Researcher: This site is crowded with arginines and lysines, with a few acids, threonines and tyrosines among them. A binder has to offer partners to all that positive charge without bringing too much of its own, and still find enough carbon surface to rest on. The target is an HTH hxlR-type domain-containing protein from bacteria, and the binder is an antibody Fv.
Target sequence: MEKKSLPKCPIEATLRMTGCKWKILIIRDLLTGTKRFGELKKSVSGITQKVLTSKLRELEEDGLIERKVYPQIPPKVEYTLTDVGYSLRPVIDCLKEWGRDYKKYTKLLERMKG
Starting antibody, heavy and light variable domains: VH: EVQLVQSGPELKKPGASVKVSCKASGYTFTKHAMNWVRQAPGQGLEWMGWILTSTGEPTYADDFKGRFVFSLDTSVSTAYLQISSLKAEDTAVYYCERPGFEYNWGQGTLVTVSS VL: DIQVTQSPSSLSASVGDRVTITCITSTDEDYVVNWYQQKPGKVPKLLISGTSRLQPGVPSRFSGSGSGTDFTLTISSLQPEDVATYYCLQVGYLPYTFGQGTKVEIK

The predicted pose of the binder on its target:
Amino acid sequence: MEKKSLPKCPIEATLRMTGCKWKILIIRDLLTGTKRFGELKKSVSGITQKVLTSKLRELEEDGLIERKVYPQIPPKVEYTLTDVGYSLRPVIDCLKEWGRDYKKYTKLLERMKG
Amino acid sequence: EVQLVQSGPELKKPGASVKVSCKASGYTFTKHAMNWVRQAPGQGLEWMGWILTSTGEPTYADDFKGRFVFSLDTSVSTAYLQISSLKAEDTAVYYCERPGFEYNWGQGTLVTVSS
Amino acid sequence: DIQVTQSPSSLSASVGDRVTITCITSTDEDYVVNWYQQKPGKVPKLLISGTSRLQPGVPSRFSGSGSGTDFTLTISSLQPEDVATYYCLQVGYLPYTFGQGTKVEIK
Repeated sequence: MEKKSLPKCPIEATLRMTGCKWKILIIRDLLTGTKRFGELKKSVSGITQKVLTSKLRELEEDGLIERKVYPQIPPKVEYTLTDVGYSLRPVIDCLKEWGRDYKKYTKLLERMKG
Repeated sequence: EVQLVQSGPELKKPGASVKVSCKASGYTFTKHAMNWVRQAPGQGLEWMGWILTSTGEPTYADDFKGRFVFSLDTSVSTAYLQISSLKAEDTAVYYCERPGFEYNWGQGTLVTVSS
Repeated sequence: DIQVTQSPSSLSASVGDRVTITCITSTDEDYVVNWYQQKPGKVPKLLISGTSRLQPGVPSRFSGSGSGTDFTLTISSLQPEDVATYYCLQVGYLPYTFGQGTKVEIK
């Protein structure tokens, strides 16, 4: 399926490519190296097999990951980030840092309630 | 088969420049980033940074911002490391390394800086 | 602000011994490390990626584990060809950071 052109706004373009919680978490896990389907299903908490399959296909179509099938019995399938996929590392790092800071804020709010 | 072949050893004086090449074969060059790693004689490994081969955009570790420049020539599937204003402490082996399904290392390039 | 501390800096063990090398990161986030082997005069070789994923062609006596800040490389039965320096690399946050290395020798 052919993709439409990206939006003019850079943030909107980024969200179109990564705006699914599942895609971001898959990219996060592949930043640490090549993984098999089962490894990703285990590491991305709560993802279903159907959703993981769909998101991996979308990521491959968008050029963010590569898929390799090894012709063996049983077949081995691996996924790895492309160059463009790796370019999301700074975005992932920013999300991690903001999330950490927010967790600290929520702990402060818990202590102040009363 | 993925191969990374680096240029030969260099002997330089302080203040000179050097350009190390890393020629890639066996894969689509622009699909995989290229890392650079340094190892001074008798010392451990240091991650210097990477260059995105699709865009040419580099990322440097803090200690390597300034005199160290990553670049590419995609027409010949080659990554480069240029070091300007060479200092004695730049004496090291410099490796290129490609991440992916398998991690492939160049053979290393010794750069020696001495008066 | 990530620091990676490897221990021990060196060790000497007998053939057949179980060897454990530890890599500690400076924060209690969920980091991920890779482990590399460098034999004298050779280029580094990736043994384990993603904390525990053994690379093709690496003997099964090598294993990796850990979470949070503490990571280990284990050689279940040390062999003469395992004489090398071992490095961990944290790949959780930029910039990536190598440990100082652990030199493994045979008694």

Modeller: Residues are numbered sequentially along each chain. All structures here are computed, and every effect I report rests on an interface score from a structure prediction model, not on a measurement. Whether any of these designs really binds is unknown. The starting design is the first incumbent.

Researcher: Round one is in CDR-H3. If I introduce heavy G100->P/F101->G, does binding go down?

Modeller: Yes, predicted binding drops a long way, and the incumbent stays. Heavy G100 gives a backbone hydrogen bond to target T34, while heavy F101 lies against a broad patch: T34, E66, R67, K68, E78, Y79 and T80. The variant has no reliable modelled placement, so its new contacts can't be read. Glycine has no side chain to cover that patch, which probably hurts, but the proline came with it and the two effects can't be separated.

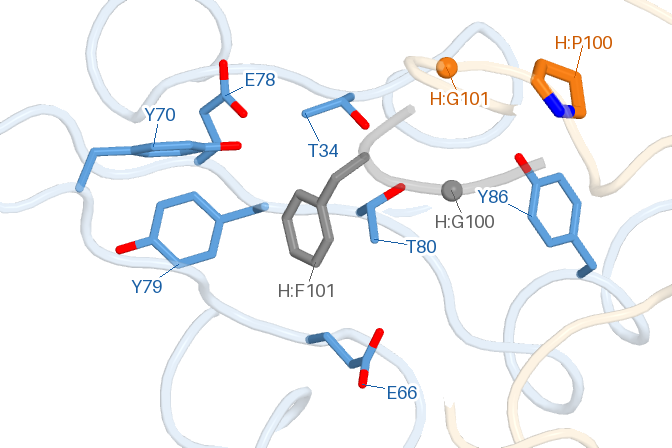
Heavy G100->P/F101->G laid onto the earlier design's pose, near target T34, E66, E78 and Y86, with old side chains gray, new ones orange and target residues blue. Each close-up shows one of several predicted models, with close polar atoms joined by dashes; the text follows the consensus of the predictions, so the two can differ.

Researcher: Next, CDR-H1. Would you expect heavy T30->S to destabilise the complex?

Modeller: Yes, the complex is predicted to be less stable, so the incumbent stays. Heavy T30 sits at the edge of the interface, only just within reach of target D83. Serine keeps the hydroxyl and loses one methyl group. The variant's pose is not dependable, and the known contacts don't explain the result.

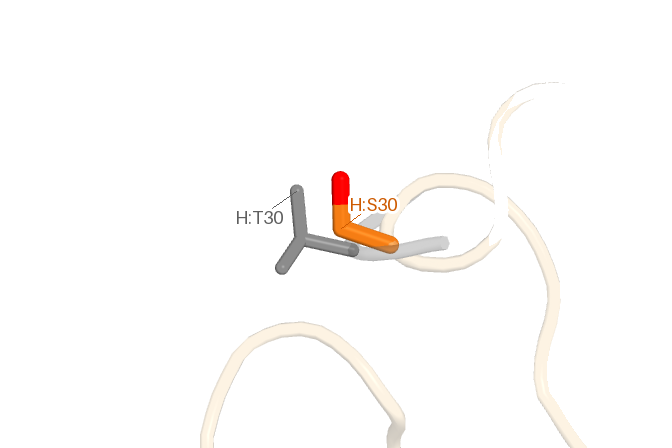
Heavy T30->S, with no target residue close enough to be drawn.

Researcher: Back to CDR-H3. Does heavy P99->Q sacrifice binding strength?

Modeller: Yes, some predicted strength is sacrificed, and the incumbent is unchanged. Heavy P99 rests against the ring of target Y86. Glutamine is polar, and it may be a poorer neighbour for that ring than proline is. That is an inference, since the model doesn't settle on a trustworthy position for the variant.

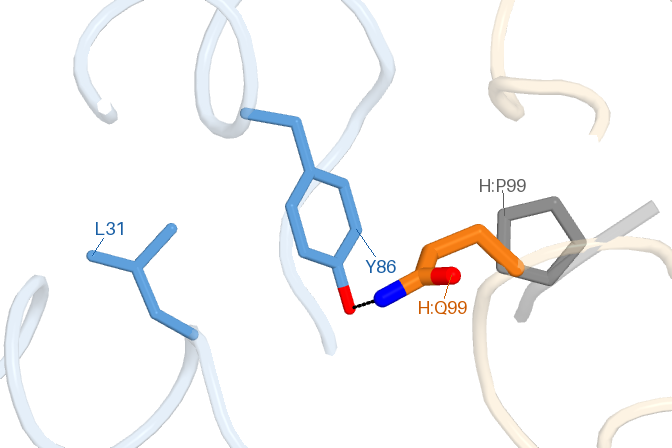
Heavy P99->Q, with target L31 and Y86.

Researcher: In CDR-H2, would the heavy T53->N variant bind better or worse than the incumbent?

Modeller: Worse, by prediction, so it is not carried forward. Heavy T53 makes a hydrogen bond to target D83 through its backbone, which asparagine also has. The listed contact therefore doesn't account for the loss, and the variant's own contacts are too uncertain to help.

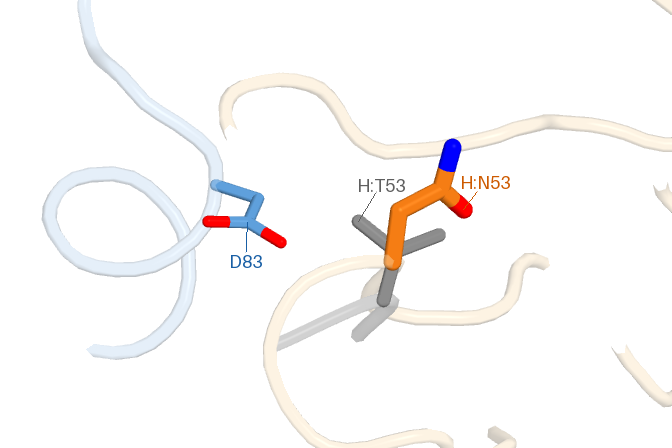
Heavy T53->N, with target D83.

Researcher: Round five changes both chains, in CDR-H2 and CDR-L3. If I introduce heavy S54->D/light Y96->F, does binding go down?

Modeller: Yes, the predicted drop is large, and the incumbent stays. Heavy S54 hydrogen-bonds to target D83 through both backbone and side chain. Light Y96 hydrogen-bonds to target R89 and lies against it. An aspartate facing D83 would set two negative charges near each other, and phenylalanine lacks the hydroxyl of tyrosine. Either could be the cause. The substitutions came together and the pose is unreliable, so neither can be blamed alone.

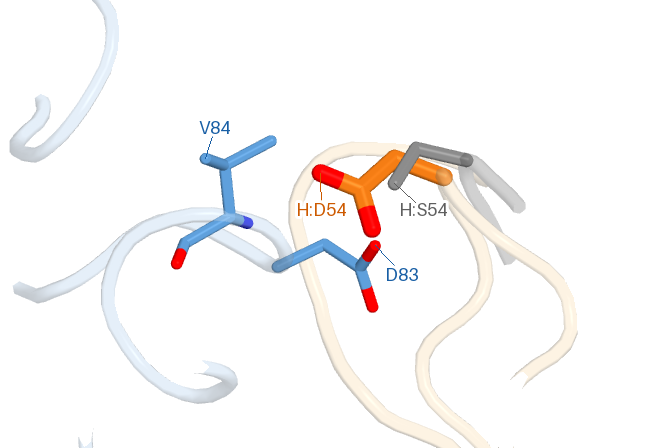
Heavy S54->D laid onto the earlier design's pose, with target D83 and V84.

Researcher: Now CDR-L1. Would light E29->Y destabilise the complex?

Modeller: No, predicted stability stays about the same, and the incumbent is kept. Light E29 forms a salt bridge with target R100 and also rests against it. Tyrosine gives up the salt bridge but keeps the contact. Perhaps an aromatic ring beside the arginine makes up for the lost charge pairing.

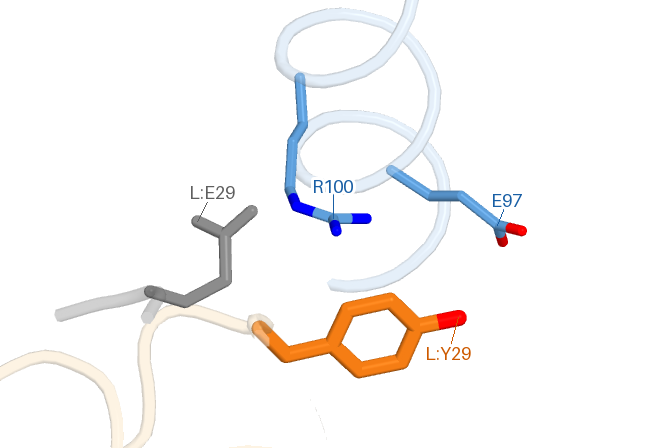
Light E29->Y, with target E97 and R100.

Researcher: In CDR-L3, does light G92->W sacrifice binding strength?

Modeller: No, predicted strength improves, and this variant becomes the incumbent. Light G92 contributes only backbone hydrogen bonds, to target R89 and K96. Tryptophan keeps both and adds a large side chain that lies against R28, T32 and K96. That new aromatic surface is the likely source of the gain. Elsewhere, heavy T53 picks up a side-chain hydrogen bond to D83, while light E29 no longer rests against R100.

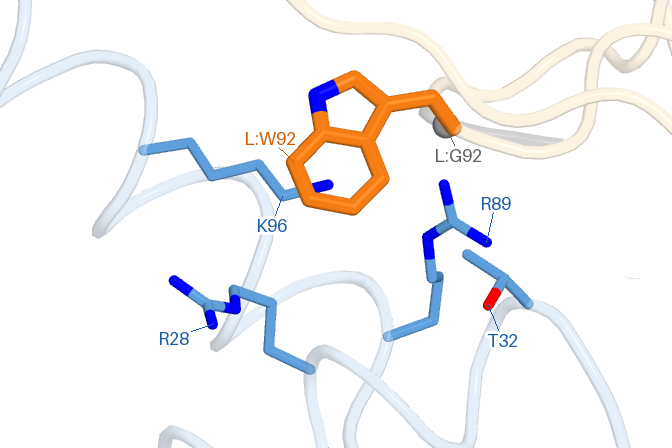
Light G92->W, with target R28, T32, R89 and K96.

Researcher: With W92 in place, would the heavy L52->K/light L94->I variant bind better or worse than the incumbent?

Modeller: Far worse, by prediction, so the incumbent holds. Heavy L52, in CDR-H2, lies against target D83 and S87. Light L94, in CDR-L3, lies against R89. Lysine could in principle pair with D83, but it replaces a greasy side chain with a charged one, and isoleucine changes the shape beside R89. The round doesn't show which matters more, and the modelled pose is too uncertain to say.

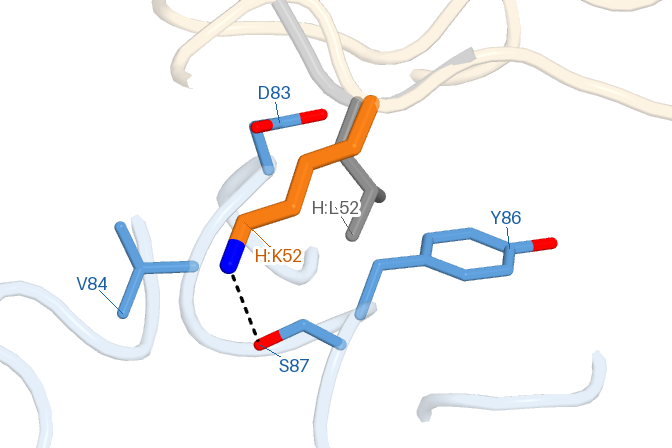
Heavy L52->K, with target D83, V84, Y86 and S87.

Researcher: If I introduce heavy K31->T/light W92->Y, does binding go down?

Modeller: Yes, a large predicted drop, and the incumbent stays. Heavy K31, in CDR-H1, shares a backbone-to-backbone hydrogen bond with target D83. Light W92 covers R28, T32 and K96. Tyrosine is still aromatic but smaller, so it may cover less of that surface. The threonine could equally be at fault, and no dependable pose exists to decide between them.

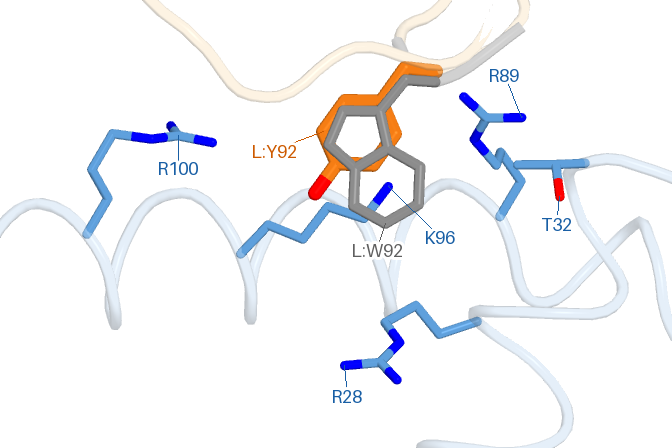
Light W92->Y, with target R28, T32, R89, K96 and R100.

Researcher: Round ten pairs CDR-H2 with CDR-H3. Would heavy W50->Y/G100->N destabilise the complex?

Modeller: No, the complex is predicted to be more stable, and this variant becomes the incumbent. Heavy W50 rests against target Y86 and R89, and tyrosine keeps only the Y86 contact. Heavy G100 has just its backbone bond to T34. Asparagine instead hydrogen-bonds to T80 and to the backbone of L81. Heavy F101 now makes a backbone bond to T34, though it loses touch with R67 and Y79. Heavy E102 gains a salt bridge with K68 and a hydrogen bond to Y70, while heavy P99 leaves Y86. The added polar partners probably outweigh the lost contacts, but the two substitutions share the credit.

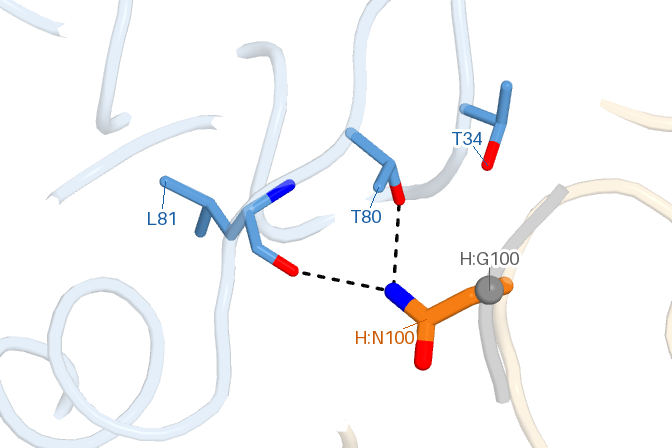
Heavy G100->N, with target T34, T80 and L81.

Researcher: Does heavy L52->Y sacrifice binding strength?

Modeller: Yes, a great deal of predicted strength is sacrificed, and the incumbent stays. Leucine and tyrosine both lie against target D83, Y86 and S87, so the local contacts look alike. The differences are elsewhere. The side-chain hydrogen bond from heavy T53 to D83 disappears, light R53 comes away from E78, and light Y96 loses its bond to the backbone of L31. Light Y93 gains a contact with D93. The bulkier ring may disturb its surroundings, though the contacts alone hardly explain so large a fall.

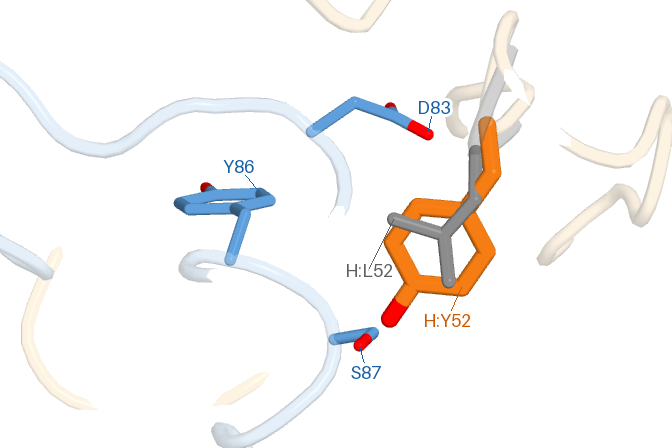
Heavy L52->Y, with target D83, Y86 and S87.

Researcher: Would the light V91->I variant bind better or worse than the incumbent?

Modeller: Neither; the prediction is about the same, so the incumbent is kept. Valine and isoleucine are both greasy, and both rest against target T32. This variant also loses the light R53 contact with E78 and the light Y96 bond to L31, just as the previous one did. Those two losses are therefore unlikely to explain the earlier fall.

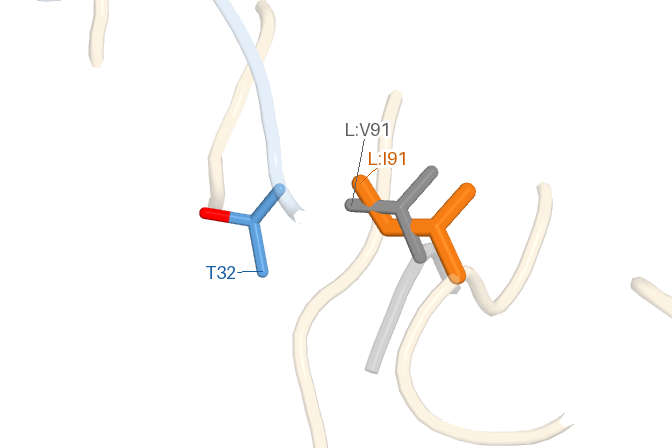
Light V91->I, with target T32.

Researcher: In CDR-H1, if I introduce heavy A33->V, does binding go down?

Modeller: No, predicted binding goes up, and the variant becomes the incumbent. Heavy A33 makes a backbone hydrogen bond to target D83. With valine that bond is no longer seen, but the larger side chain now rests against D83 and Y86. The extra greasy surface, especially beside the tyrosine, plausibly pays for the lost bond.

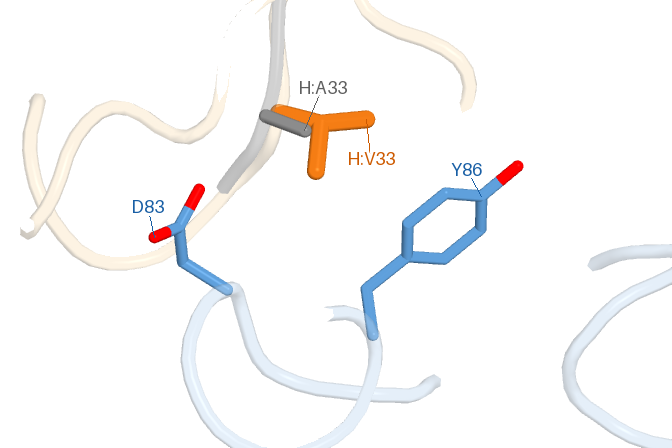
Heavy A33->V, with target D83 and Y86.

Researcher: Would you expect heavy K31->N/light R53->T to destabilise the complex?

Modeller: No, predicted stability stays about the same, and the incumbent remains. Heavy N31 keeps the backbone-to-backbone bond with target D83. Light R53, in CDR-L2, bonds to the backbone of T34 and forms salt bridges with E39 and E78, but it also sits close to R36, another positive charge. Threonine keeps only E39, through a hydrogen bond and contact. Moving a positive charge away from R36 may offset the lost salt bridges, although the paired change could hide opposing effects.

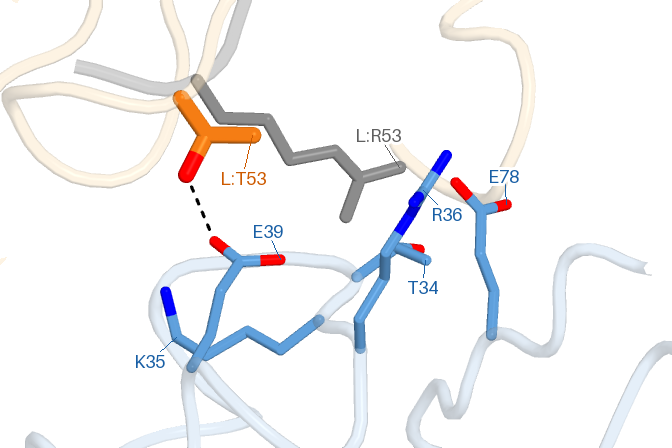
Light R53->T, with target T34, K35, R36, E39 and E78.

Researcher: Does heavy N100->Y sacrifice binding strength?

Modeller: Yes, predicted strength is lost, and the incumbent stays. Heavy N100 hydrogen-bonds to target T80 and to the backbone of L81. Tyrosine still rests against T80 but makes neither bond. Heavy V33 regains its backbone bond to D83, which evidently isn't enough. The lost polar contacts are the likely reason.

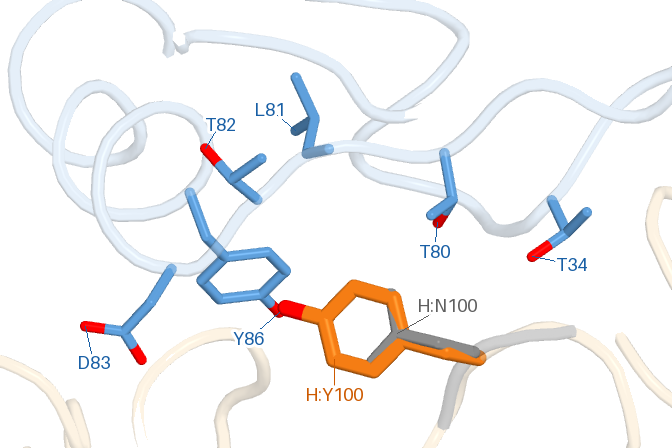
Heavy N100->Y, with target T34, T80, L81 and Y86.

Researcher: Would the heavy S54->G variant bind better or worse than the incumbent?

Modeller: Neither; it is predicted to be about level, so the incumbent is kept. Glycine loses the side-chain hydrogen bond to target D83 and the contact with it, but the backbone bond to D83 survives. That remaining bond may do most of the work here.

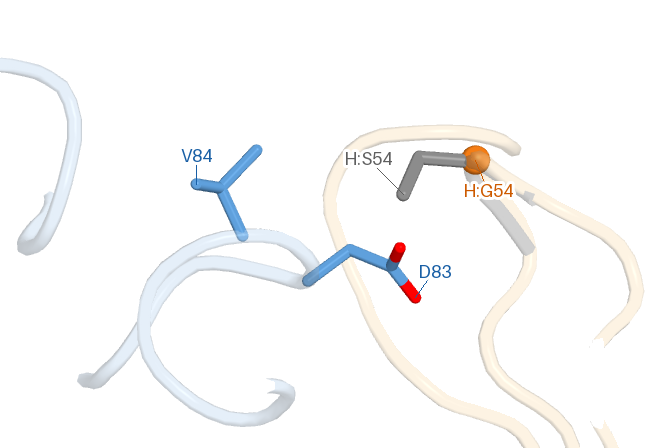
Heavy S54->G, with target D83 and V84.

Researcher: If I introduce light Y96->R, does binding go down?

Modeller: No, predicted binding holds steady, and the incumbent stays. Light Y96 bonds to the backbone of target L31, hydrogen-bonds to Y86 and R89, and lies against R89. Arginine keeps the L31 bond but loses the others and places its positive charge near R89. One would expect a penalty for that, so the contacts don't explain the even result.

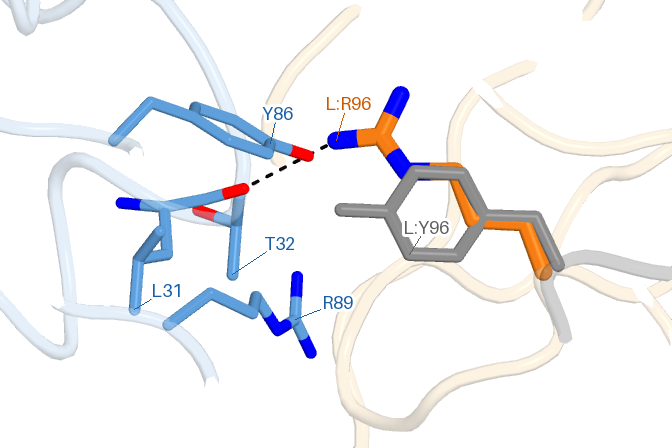
Light Y96->R, with target L31, T32, Y86 and R89.

Researcher: Which design ends up on top?

Modeller: The one from the heavy A33->V round. It carries light G92->W and heavy W50->Y/G100->N/A33->V, and it is predicted to bind far better than the starting design.
Final antibody, heavy and light variable domains: VH: EVQLVQSGPELKKPGASVKVSCKASGYTFTKHVMNWVRQAPGQGLEWMGYILTSTGEPTYADDFKGRFVFSLDTSVSTAYLQISSLKAEDTAVYYCERPNFEYNWGQGTLVTVSS VL: DIQVTQSPSSLSASVGDRVTITCITSTDEDYVVNWYQQKPGKVPKLLISGTSRLQPGVPSRFSGSGSGTDFTLTISSLQPEDVATYYCLQVWYLPYTFGQGTKVEIK

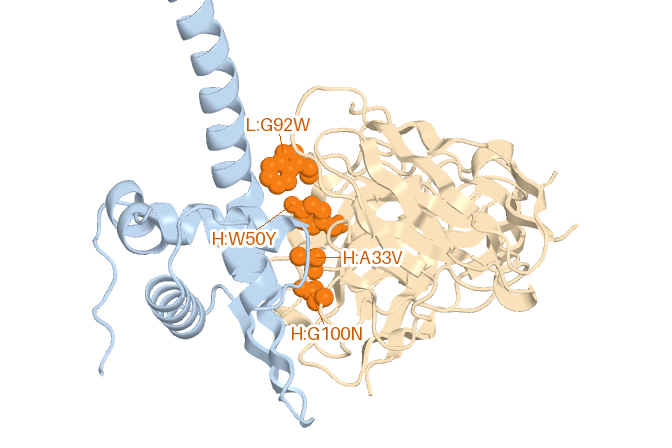
The whole final complex, target pale blue and binder pale orange, with the side chains that differ from the start as orange spheres.

Researcher: So what does this target want from a binder?

Modeller: The predictions favor a heavy chain that surrounds D83 and Y86 with compact side chains. Valine suits heavy 33, and leucine suits heavy 52, where tyrosine alone costs a lot. Heavy 54 accepts serine or glycine. Aspartate there is best avoided, though it was tried only alongside light Y96->F. Threonine is preferred at heavy 30 and 53, for reasons the contacts don't show.

In CDR-H3, position 100 favors a small polar side chain, asparagine, that reaches T80 and L81; tyrosine does worse. Heavy F101 covers the T34, E66, K68, E78 and T80 patch and looks worth keeping, though its only replacement came with a second change. Heavy E102 pairs with K68 in the final model, but it was never varied.

On the light chain, position 92 wants a broad aromatic side chain against R28, T32 and K96. Tryptophan is the best supported; tyrosine was tried only together with heavy K31->T. Light 29, 91 and 96 look more forgiving: tyrosine, isoleucine and arginine respectively hold level. Light 53 may be too, although it was tested only in a pair.

What to avoid, on these predictions, is stripping out the CDR-H3 aromatic, putting bulk at heavy 52, or trading away the polar contacts at heavy 100.